# A minibinder interface on a RatA family toxin

The target is a RatA family toxin from a type II toxin-antitoxin system of Cellvibrionales, and the sequence used may represent one domain of the protein.

Target sequence: MINQIKRSALIAYSPDHMFDLVNDVERYPEFLDGCVSTRLLEKTEHHVIAKMLLKKAGIEIGFTTKNTIIRPSKIIITLVDGPFKSFEGEWIFKEIGTDNCKLSLDLSFQLNNSMARFAASKLMTLVANDLVRVICYRAEKLYGDSSRPSC

The site combines target strand residues S8 to I11, I96, N100 and K102, the loop residue A12, and a helical surface formed by V132, R133, C136, Y137 and E140. The starting design is a minibinder of 78 residues.

Starting sequence: QVKVPASVAGRVFKDMKLKLFFEDGPTDEPIIFAPGMKTGEALPLLQLELDSKPDVKSATATFTYPDGEVKEFELEKN

Modelled complex:
């Protein structure tokens, strides 16, 4: 069964700001519940290769992705290694007016038919469903009103 | 063109649901905002999103506030 996550947010920060936040995958363990570690294997201006470990409620899944970068509008996510029959995704950062962004995640995956496939699929889905929301929370922490005059 | 009533412009909402109206009926759009967003900040962004969609005629944005109050806004395409 193919799992699909489609989420969008509107946020008062530019595509460049939102791109930089999403692309900084080394910070995900600081704010993404269920993401216990990331290990950066390669980072250039054209791609990021990183290993992620998700763990929650005794369920664990590790995988490595390649994020192909089209700055600032798109990140294409493909699988390098992990327990998936299929895995593909895309971040889109659309400019809405001046200095605002529509942030969209489209992620599709199917785990290998293994004994733990159901629980691992549920963990992936829980973390991915929450990802856009927690990115928006993080953006407010990093770029929010605390940088403006008090009045 | 959306008008933001002064009574709600500064209110931080708990949740927002967007319904887009096409010729053959409404569809819910799963768009979210960061926590701490004020109604007066969100409505202009929703209007800009509506204006950017070629097949949508109008939208309804339903805001739920921490006290449970619900406010609904009709958005028309410019």
């Amino acid at each position: 069964m193919i799992n699909q996550i489609k989420r969008s947010a509107l946020i008062a920060y530019s595509p460049d700001h939102m791109f930089d936040l999403v692309n900084d995958v080394e910070r995900y363990p600081e704010f993404l519940d269920g993401c216990v570690s990331t290990r950066l294997l390669e980072k250039t201006e054209h791609h990021v290769i990183a290993k992620m470990l998700l763990k929650k409620a005794g369920i664990e899944i590790g995988f490595t992705t390649k994020n192909t970068i089209i700055r600032p509008s798109k990140i294409i996510i493909t699988l390098v290694d992990g327990p998936f029959k299929s895995f593909e995704g895309e971040w889109i950062f659309k400019e809405i007016g001046t200095d605002n962004c529509k942030l969209s995640l489209d992620l599709s995956f199917q785990l290998n038919n293994s004994m733990a496939r159901f629980a691992a699929s549920k963990l992936m889905t829980l973390v991915a469903n929450d990802l856009v929301r927690v990115i928006c929370y993080r953006a407010e922490k990093l770029y929010g009103d605390s940088s403006r005059p008090s009045c | 063109q959306v008008k933001v009533p002064a009574s709600v412009a500064g209110r931080v909402f708990k949740d927002m649901k967007l319904k887009l109206f096409f010729e053959d009926g409404p569809t819910d759009e799963p768009i979210i905002f960061a926590p701490g967003m004020k109604t007066g900040e969100a409505l202009p962004l929703l209007q800009l999103e509506l204006d950017s969609k070629p097949d949508v005629k109008s939208a309804t944005a339903t805001f739920t506030y921490p006290d449970g109050e619900v406010k609904e806004f009709e958005l028309e395409k410019n």

The binder meets the site with a loop spanning E29 to P35 and with its first helix. In the loop, I32 makes backbone hydrogen bonds with target S8 and L10. All structures and binding outcomes described here come from computation, not measurement. Each candidate is made from, and compared with, the best design so far, called the template. Mutated positions always belong to the binder.

## Contacts along the target strands

The first candidate changes L to W at position 45, a helix residue that packs against target L10, I11 and N100. The mutation is predicted to weaken binding greatly. No reliable binding mode emerges, perhaps because the indole ring is too large for the space that leucine fills.

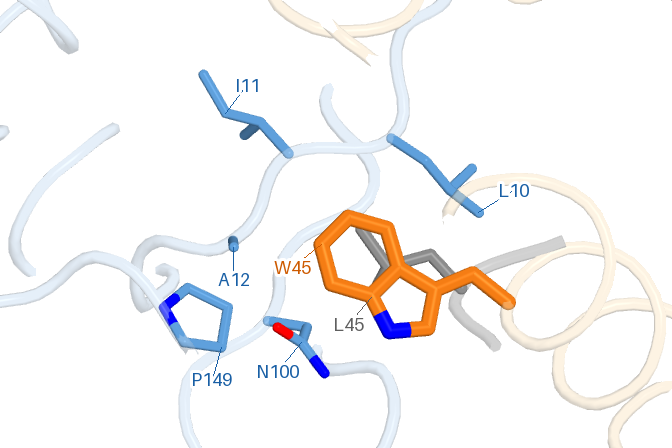
The change from L to W at position 45 near target L10, I11, A12 and N100, with the old side chain gray, the new one orange and target residues blue. Throughout, dashed lines are the polar contacts of just the one model drawn; only those that persist from model to model count as bonds in the text.

The next changes E to K at position 29, where the glutamate forms a salt bridge with target K102. This candidate is predicted to bind far more weakly, and its placement is uncertain. Reversing the charge plausibly turns an attraction into a repulsion.

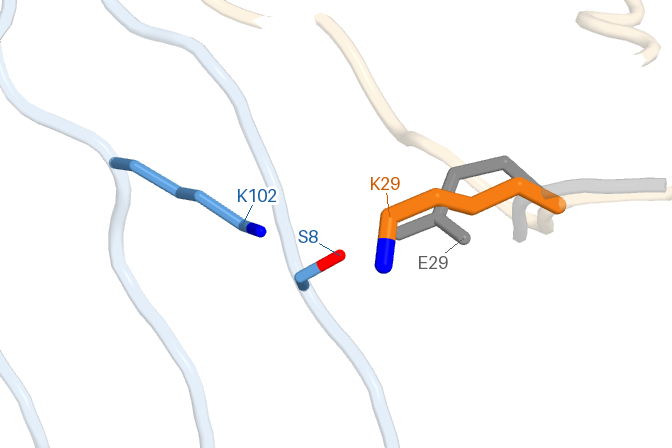
E to K at position 29, with target S8 and K102.

I to L at position 31 is combined with L to A at position 45. Binder I31 lies against target A9 and L10, and L45 against L10, I11 and N100. Together the mutations are predicted to destabilize the complex severely, leaving no dependable arrangement. Alanine removes hydrophobic surface and leucine moves a branch point, but their effects cannot be separated.

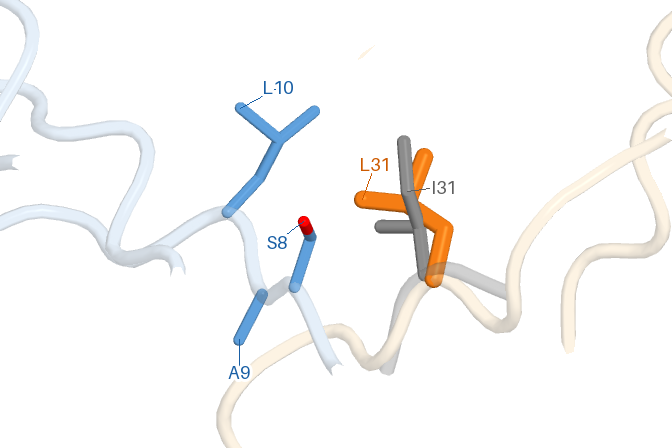
I to L at position 31, with target S8, A9 and L10.

Another candidate carries only L to T at position 45, altering the same contact with target L10, I11 and N100. Much weaker binding is predicted, again without a well-defined complex. Threonine is short and polar while tryptophan is bulky, so the position probably needs a hydrophobic group close to leucine in size and shape.

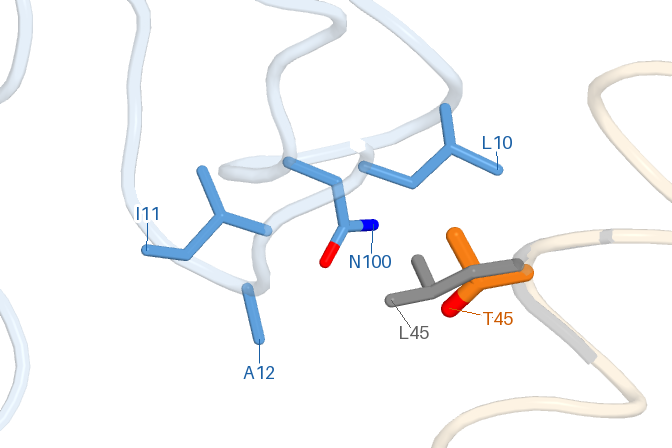
L to T at position 45, laid onto the earlier design's pose, with target L10, I11, A12 and N100.

## The loop's far end and the binder helix

P to L at position 35 replaces a proline that rests on target Y137. The candidate is predicted to bind more weakly, so the starting design remains the template. The leucine packs instead on C151, at the target's C-terminus, and may suit the Y137 surface less well than the compact ring does.

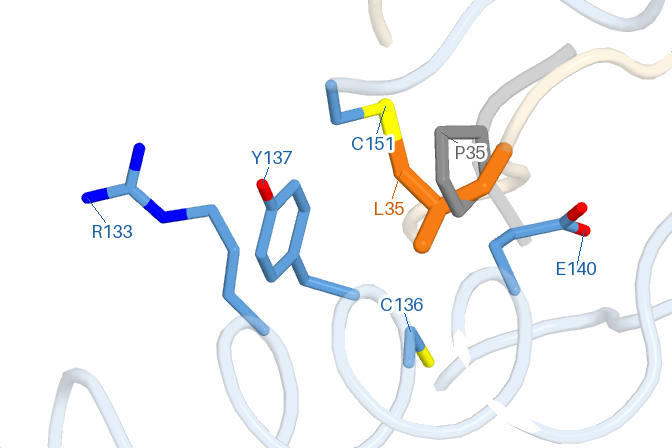
P to L at position 35, with the old binder laid onto the new pose, near target R133, Y137 and C151.

In the binder helix, E to Y at position 49 replaces a glutamate that packs on target L10 and K102 and forms a salt bridge with the latter. This is predicted to strengthen binding greatly, and the candidate becomes the template. Y49 keeps both packing contacts and hydrogen bonds to K102. Its ring probably covers the leucine and the lysine's hydrocarbon stem better, while its hydroxyl offers a polar partner. Binder L46 and L48 loosen their contacts with target L10 and I96, and binder K53 no longer lies close to the similarly charged K102, which may also help.

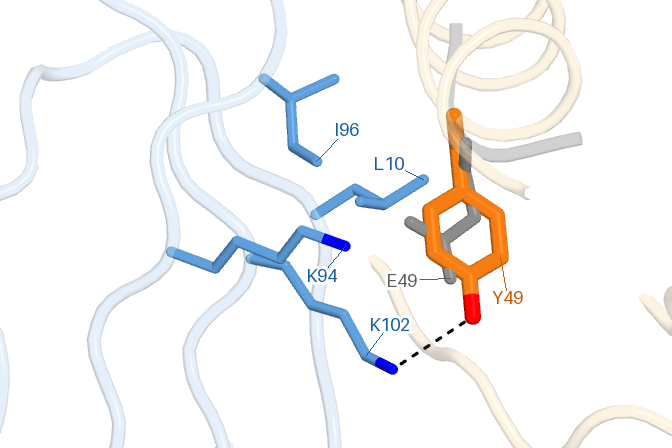
E to Y at position 49, with target L10, K94, I96 and K102.

P to K at position 35 follows, with the proline now packed on target R133 as well as Y137. The prediction is for much weaker binding. The lysine makes no lasting contact with the target, and the loss of the proline's packing may contribute on this template.

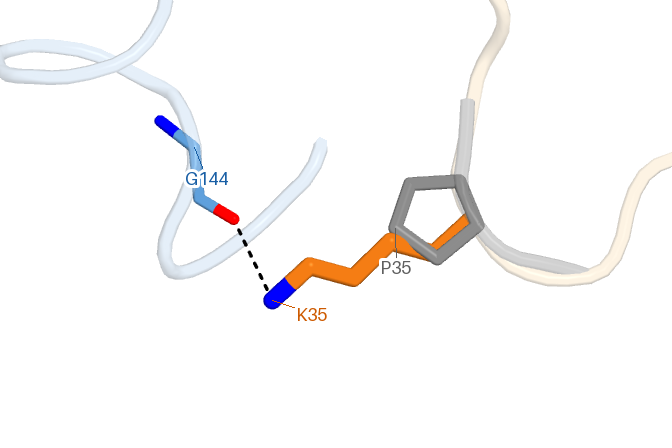
P to K at position 35, with the old binder laid onto the new pose, near target G144.

A to V at position 34 enlarges a residue that touches target C136. Predicted binding is essentially unchanged, and the mutation is not kept. Valine reaches target Y137 and E140 too, but binder P35 loses R133, so gain and loss may cancel.

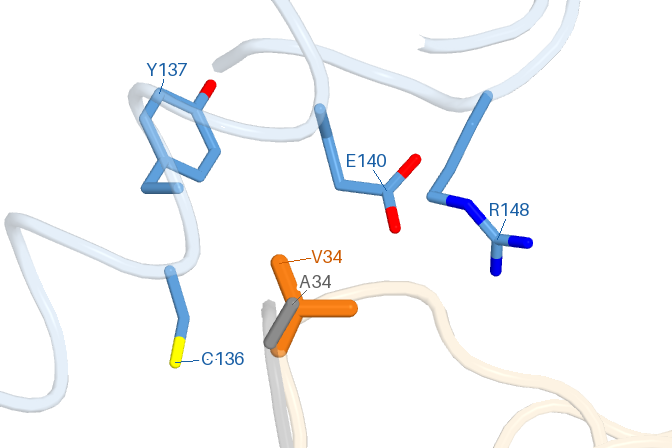
A to V at position 34, with target C136, Y137, E140 and R148.

The next candidate pairs T to K at position 27 with L to A at position 48. T27, in the binder's second strand, has no consistent target contact, and L48 only grazes target I96 and N100. The pair is predicted to stabilize the complex, and both mutations enter the template. K27 and A48 are as peripheral as the residues they replace, but binder Y49 now packs on target I96. The smaller alanine may make room for this, although neither mutation is tested alone.

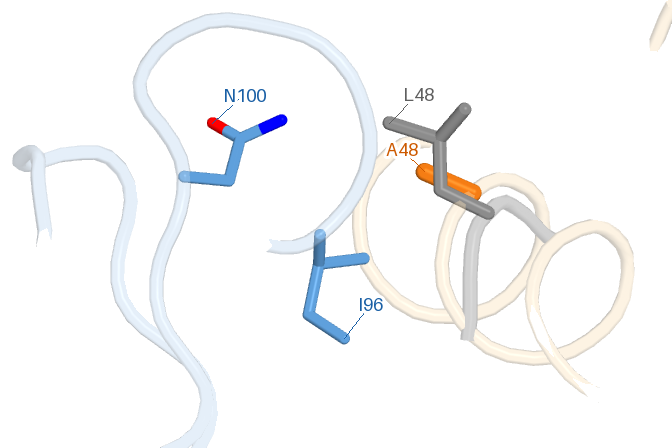
L to A at position 48, with target I96 and N100.

## The side chains around target L10

L to Y at position 46 changes a helix residue that just brushes target L10. A large loss of binding is predicted. Y46 does pack on L10, and the binder loop gains contacts with target R7 and A9, but binder F33 loses L10 and L45 loses target A12. The new ring seems to displace neighbours that matter more.

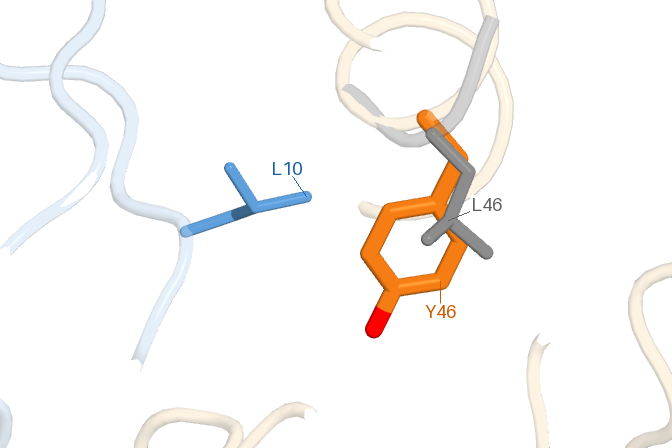
L to Y at position 46, with target L10.

I to V at position 32 comes with F to V at position 33. Besides its backbone bonds, I32 packs on target A9, V132 and R133, while F33 covers L10. This candidate is predicted to bind much more weakly. V32 keeps the backbone bonds and A9 but no longer reaches the target helix, and V33 hardly meets L10. Binder A34 gains a backbone bond with L10, yet the salt bridge from E29 to target K102 disappears. Reduced packing is a likely cause, though neither valine can be singled out.

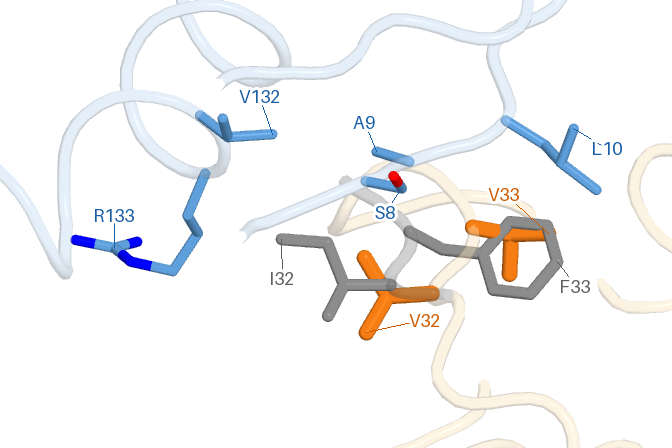
I to V at position 32 and F to V at position 33, with target S8, A9, L10, V132 and R133.

F to W at position 33 enlarges the ring that lies on target L10. The mutation is predicted to destabilize the complex substantially. W33 still packs on L10 and binder I32 gains target R7, but I31 loses target S8 and P35 loses R133. The larger ring may push the loop out of place.

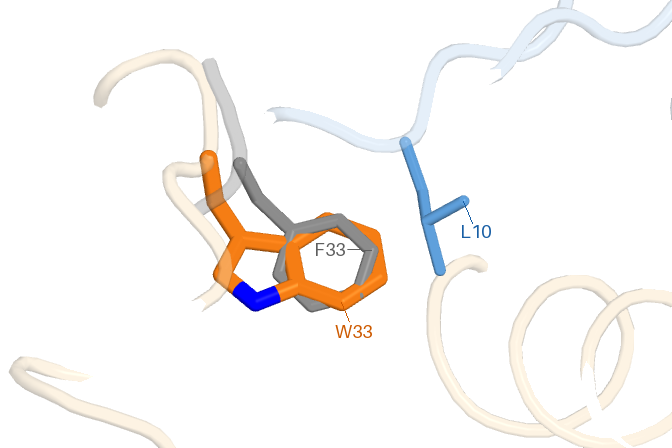
F to W at position 33, with target L10.

F to I at position 33 is then joined by L to R at position 46, replacing a firm and a marginal contact with target L10. Binding is predicted to be far weaker, and no convincing placement is found. Losing the ring, bringing a charge near a hydrophobic patch, or both could be responsible.

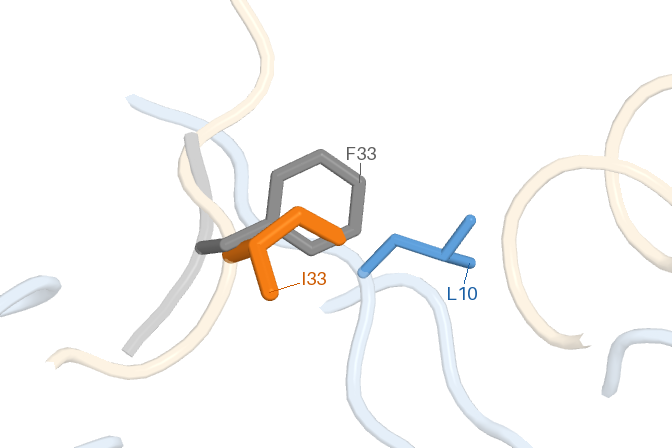
F to I at position 33, with target L10.

P to A at position 35 accompanies L to V at position 45. The proline contacts target R133 and Y137, and the leucine L10, I11, A12 and N100. The combination is predicted to weaken binding sharply. A35 retains only Y137 and V45 only A12 and N100, although binder I31 gains target A9. Valine's shorter reach fits the earlier results at position 45, but the alanine may also contribute.

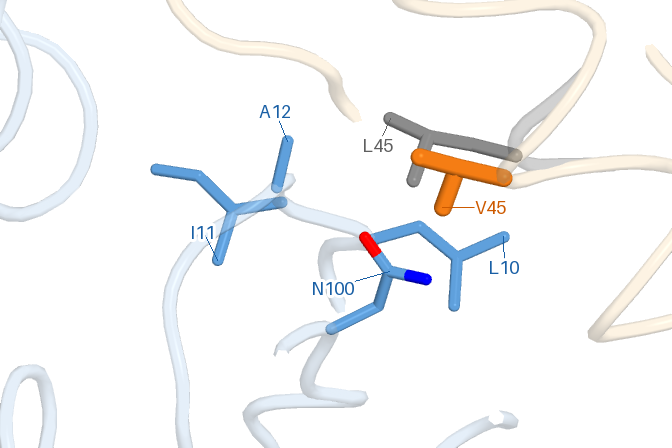
L to V at position 45, with target L10, I11, A12 and N100.

P to G at position 30, a residue that skims target S8, is paired with L to K at position 45, the contact with L10, I11, A12 and N100. The complex is predicted to be much less stable, and its geometry is uncertain. Lysine would put a charge into a largely hydrophobic contact, and glycine could loosen the loop.

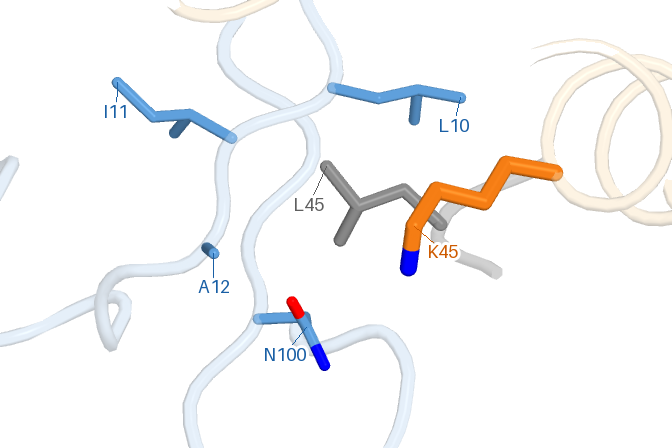
L to K at position 45, with target L10, I11, A12 and N100.

## The binder loop and its margins

P to K at position 35 is tried again, now on the template containing K27 and A48, where the proline still packs on target R133 and Y137. This time predicted binding is about the same, and the template is retained. K35 has only a glancing contact with Y137, while binder F33 gains a backbone hydrogen bond to R133 and I31 loses target S8. The new bond may compensate, but the contacts do not explain why the two templates respond so differently.

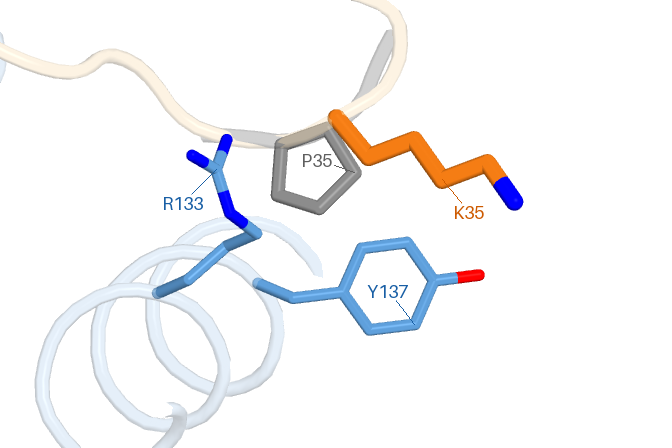
P to K at position 35, with target R133 and Y137.

P to D at position 30 alters the faint contact with target S8. No appreciable change in binding is predicted, and the mutation is not adopted. The aspartate stays equally marginal, which probably explains the tolerance. Binder I32 gains target R7, while I31, A34 and P35 lose S8, C136 and R133, respectively.

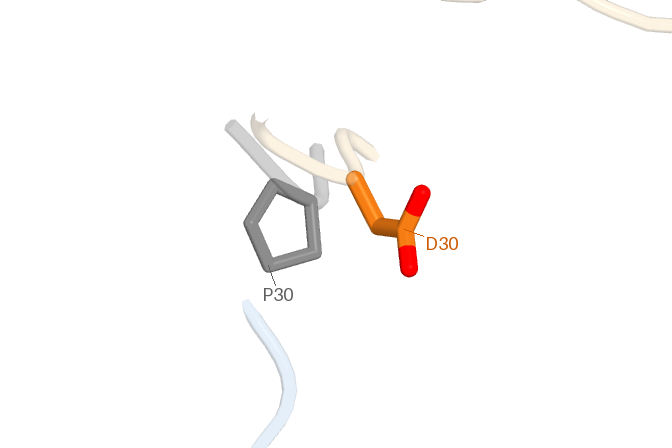
P to D at position 30, with no target residue near enough to be drawn.

F to Q at position 33 is combined with L to I at position 46; F33 packs on target L10, and L46 sits at its edge. The candidate is predicted to bind far more weakly. The binder shifts, leaving Q33 loosely beside target R7, S8 and A9 and I46 still marginal. Binder I31 loses S8 and L10, I32 loses its backbone bond with S8, and K53 approaches the like charge of target K94. A polar amide is probably a poor substitute for the ring, though its effect is not isolated.

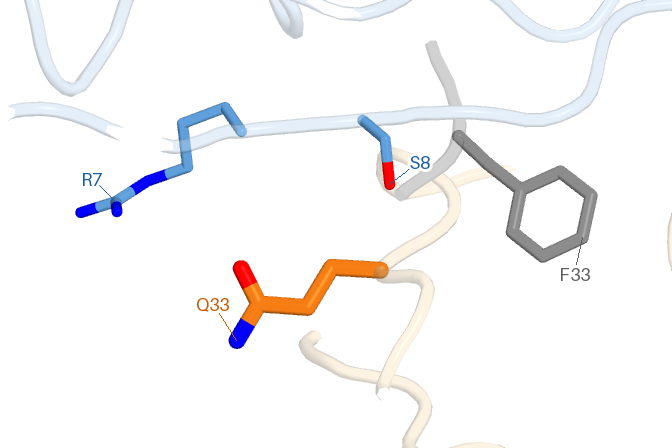
F to Q at position 33, with the old binder laid onto the new pose, near target R7 and S8.

M to I at position 37 changes a loop residue in slight contact with target E140. The mutation is predicted to strengthen binding and joins the template. I37 has no persistent target contact, so the contacts do not account for the gain; an effect on the binder's own loop is possible.

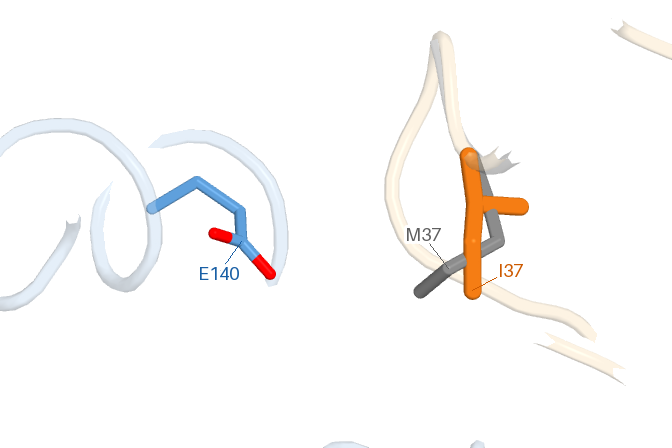
M to I at position 37, with target E140.

## What the target favors

The best design overall carries K27, I37, A48 and Y49. It is predicted to bind far more tightly than the starting design, with a confidently modelled interface.

Final sequence: QVKVPASVAGRVFKDMKLKLFFEDGPKDEPIIFAPGIKTGEALPLLQAYLDSKPDVKSATATFTYPDGEVKEFELEKN

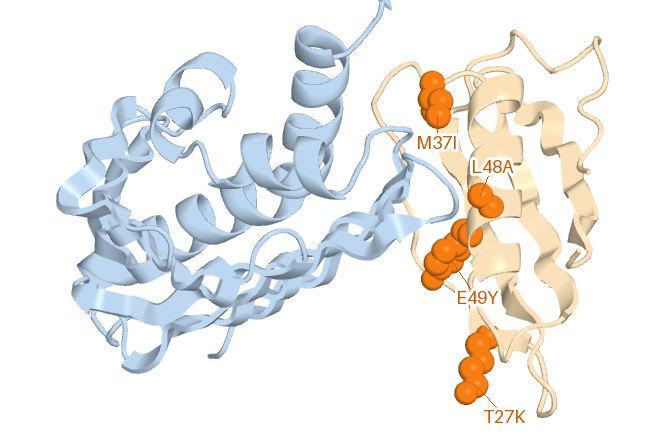
The final complex, with the target pale blue, the binder pale orange and side chains that differ from the start as orange spheres.

The predictions favor a binder that pairs its backbone with target S8 and L10 and surrounds L10 with well-fitted side chains from I31, F33, L45 and Y49. Leucine is preferred at position 45 and phenylalanine at position 33, since every candidate replacing either is predicted to bind much more weakly, although several carry a second mutation. Binder I32 links the target strand to V132 and R133, a reach that valine lacks. Target K102 is best met by an acidic residue at position 29 and a tyrosine at position 49, which combines a hydrogen bond with packing on L10 and I96.

Against the target helix, alanine or valine serves at position 34, and proline is the most consistent choice at position 35. The margins allow more freedom, accepting aspartate at position 30 and favoring I37 and the pairing of K27 with A48. The predictions argue against a positive charge facing target K102, against oversized rings at positions 33, 45 and 46, and against short or polar replacements for the hydrophobic residues around target L10.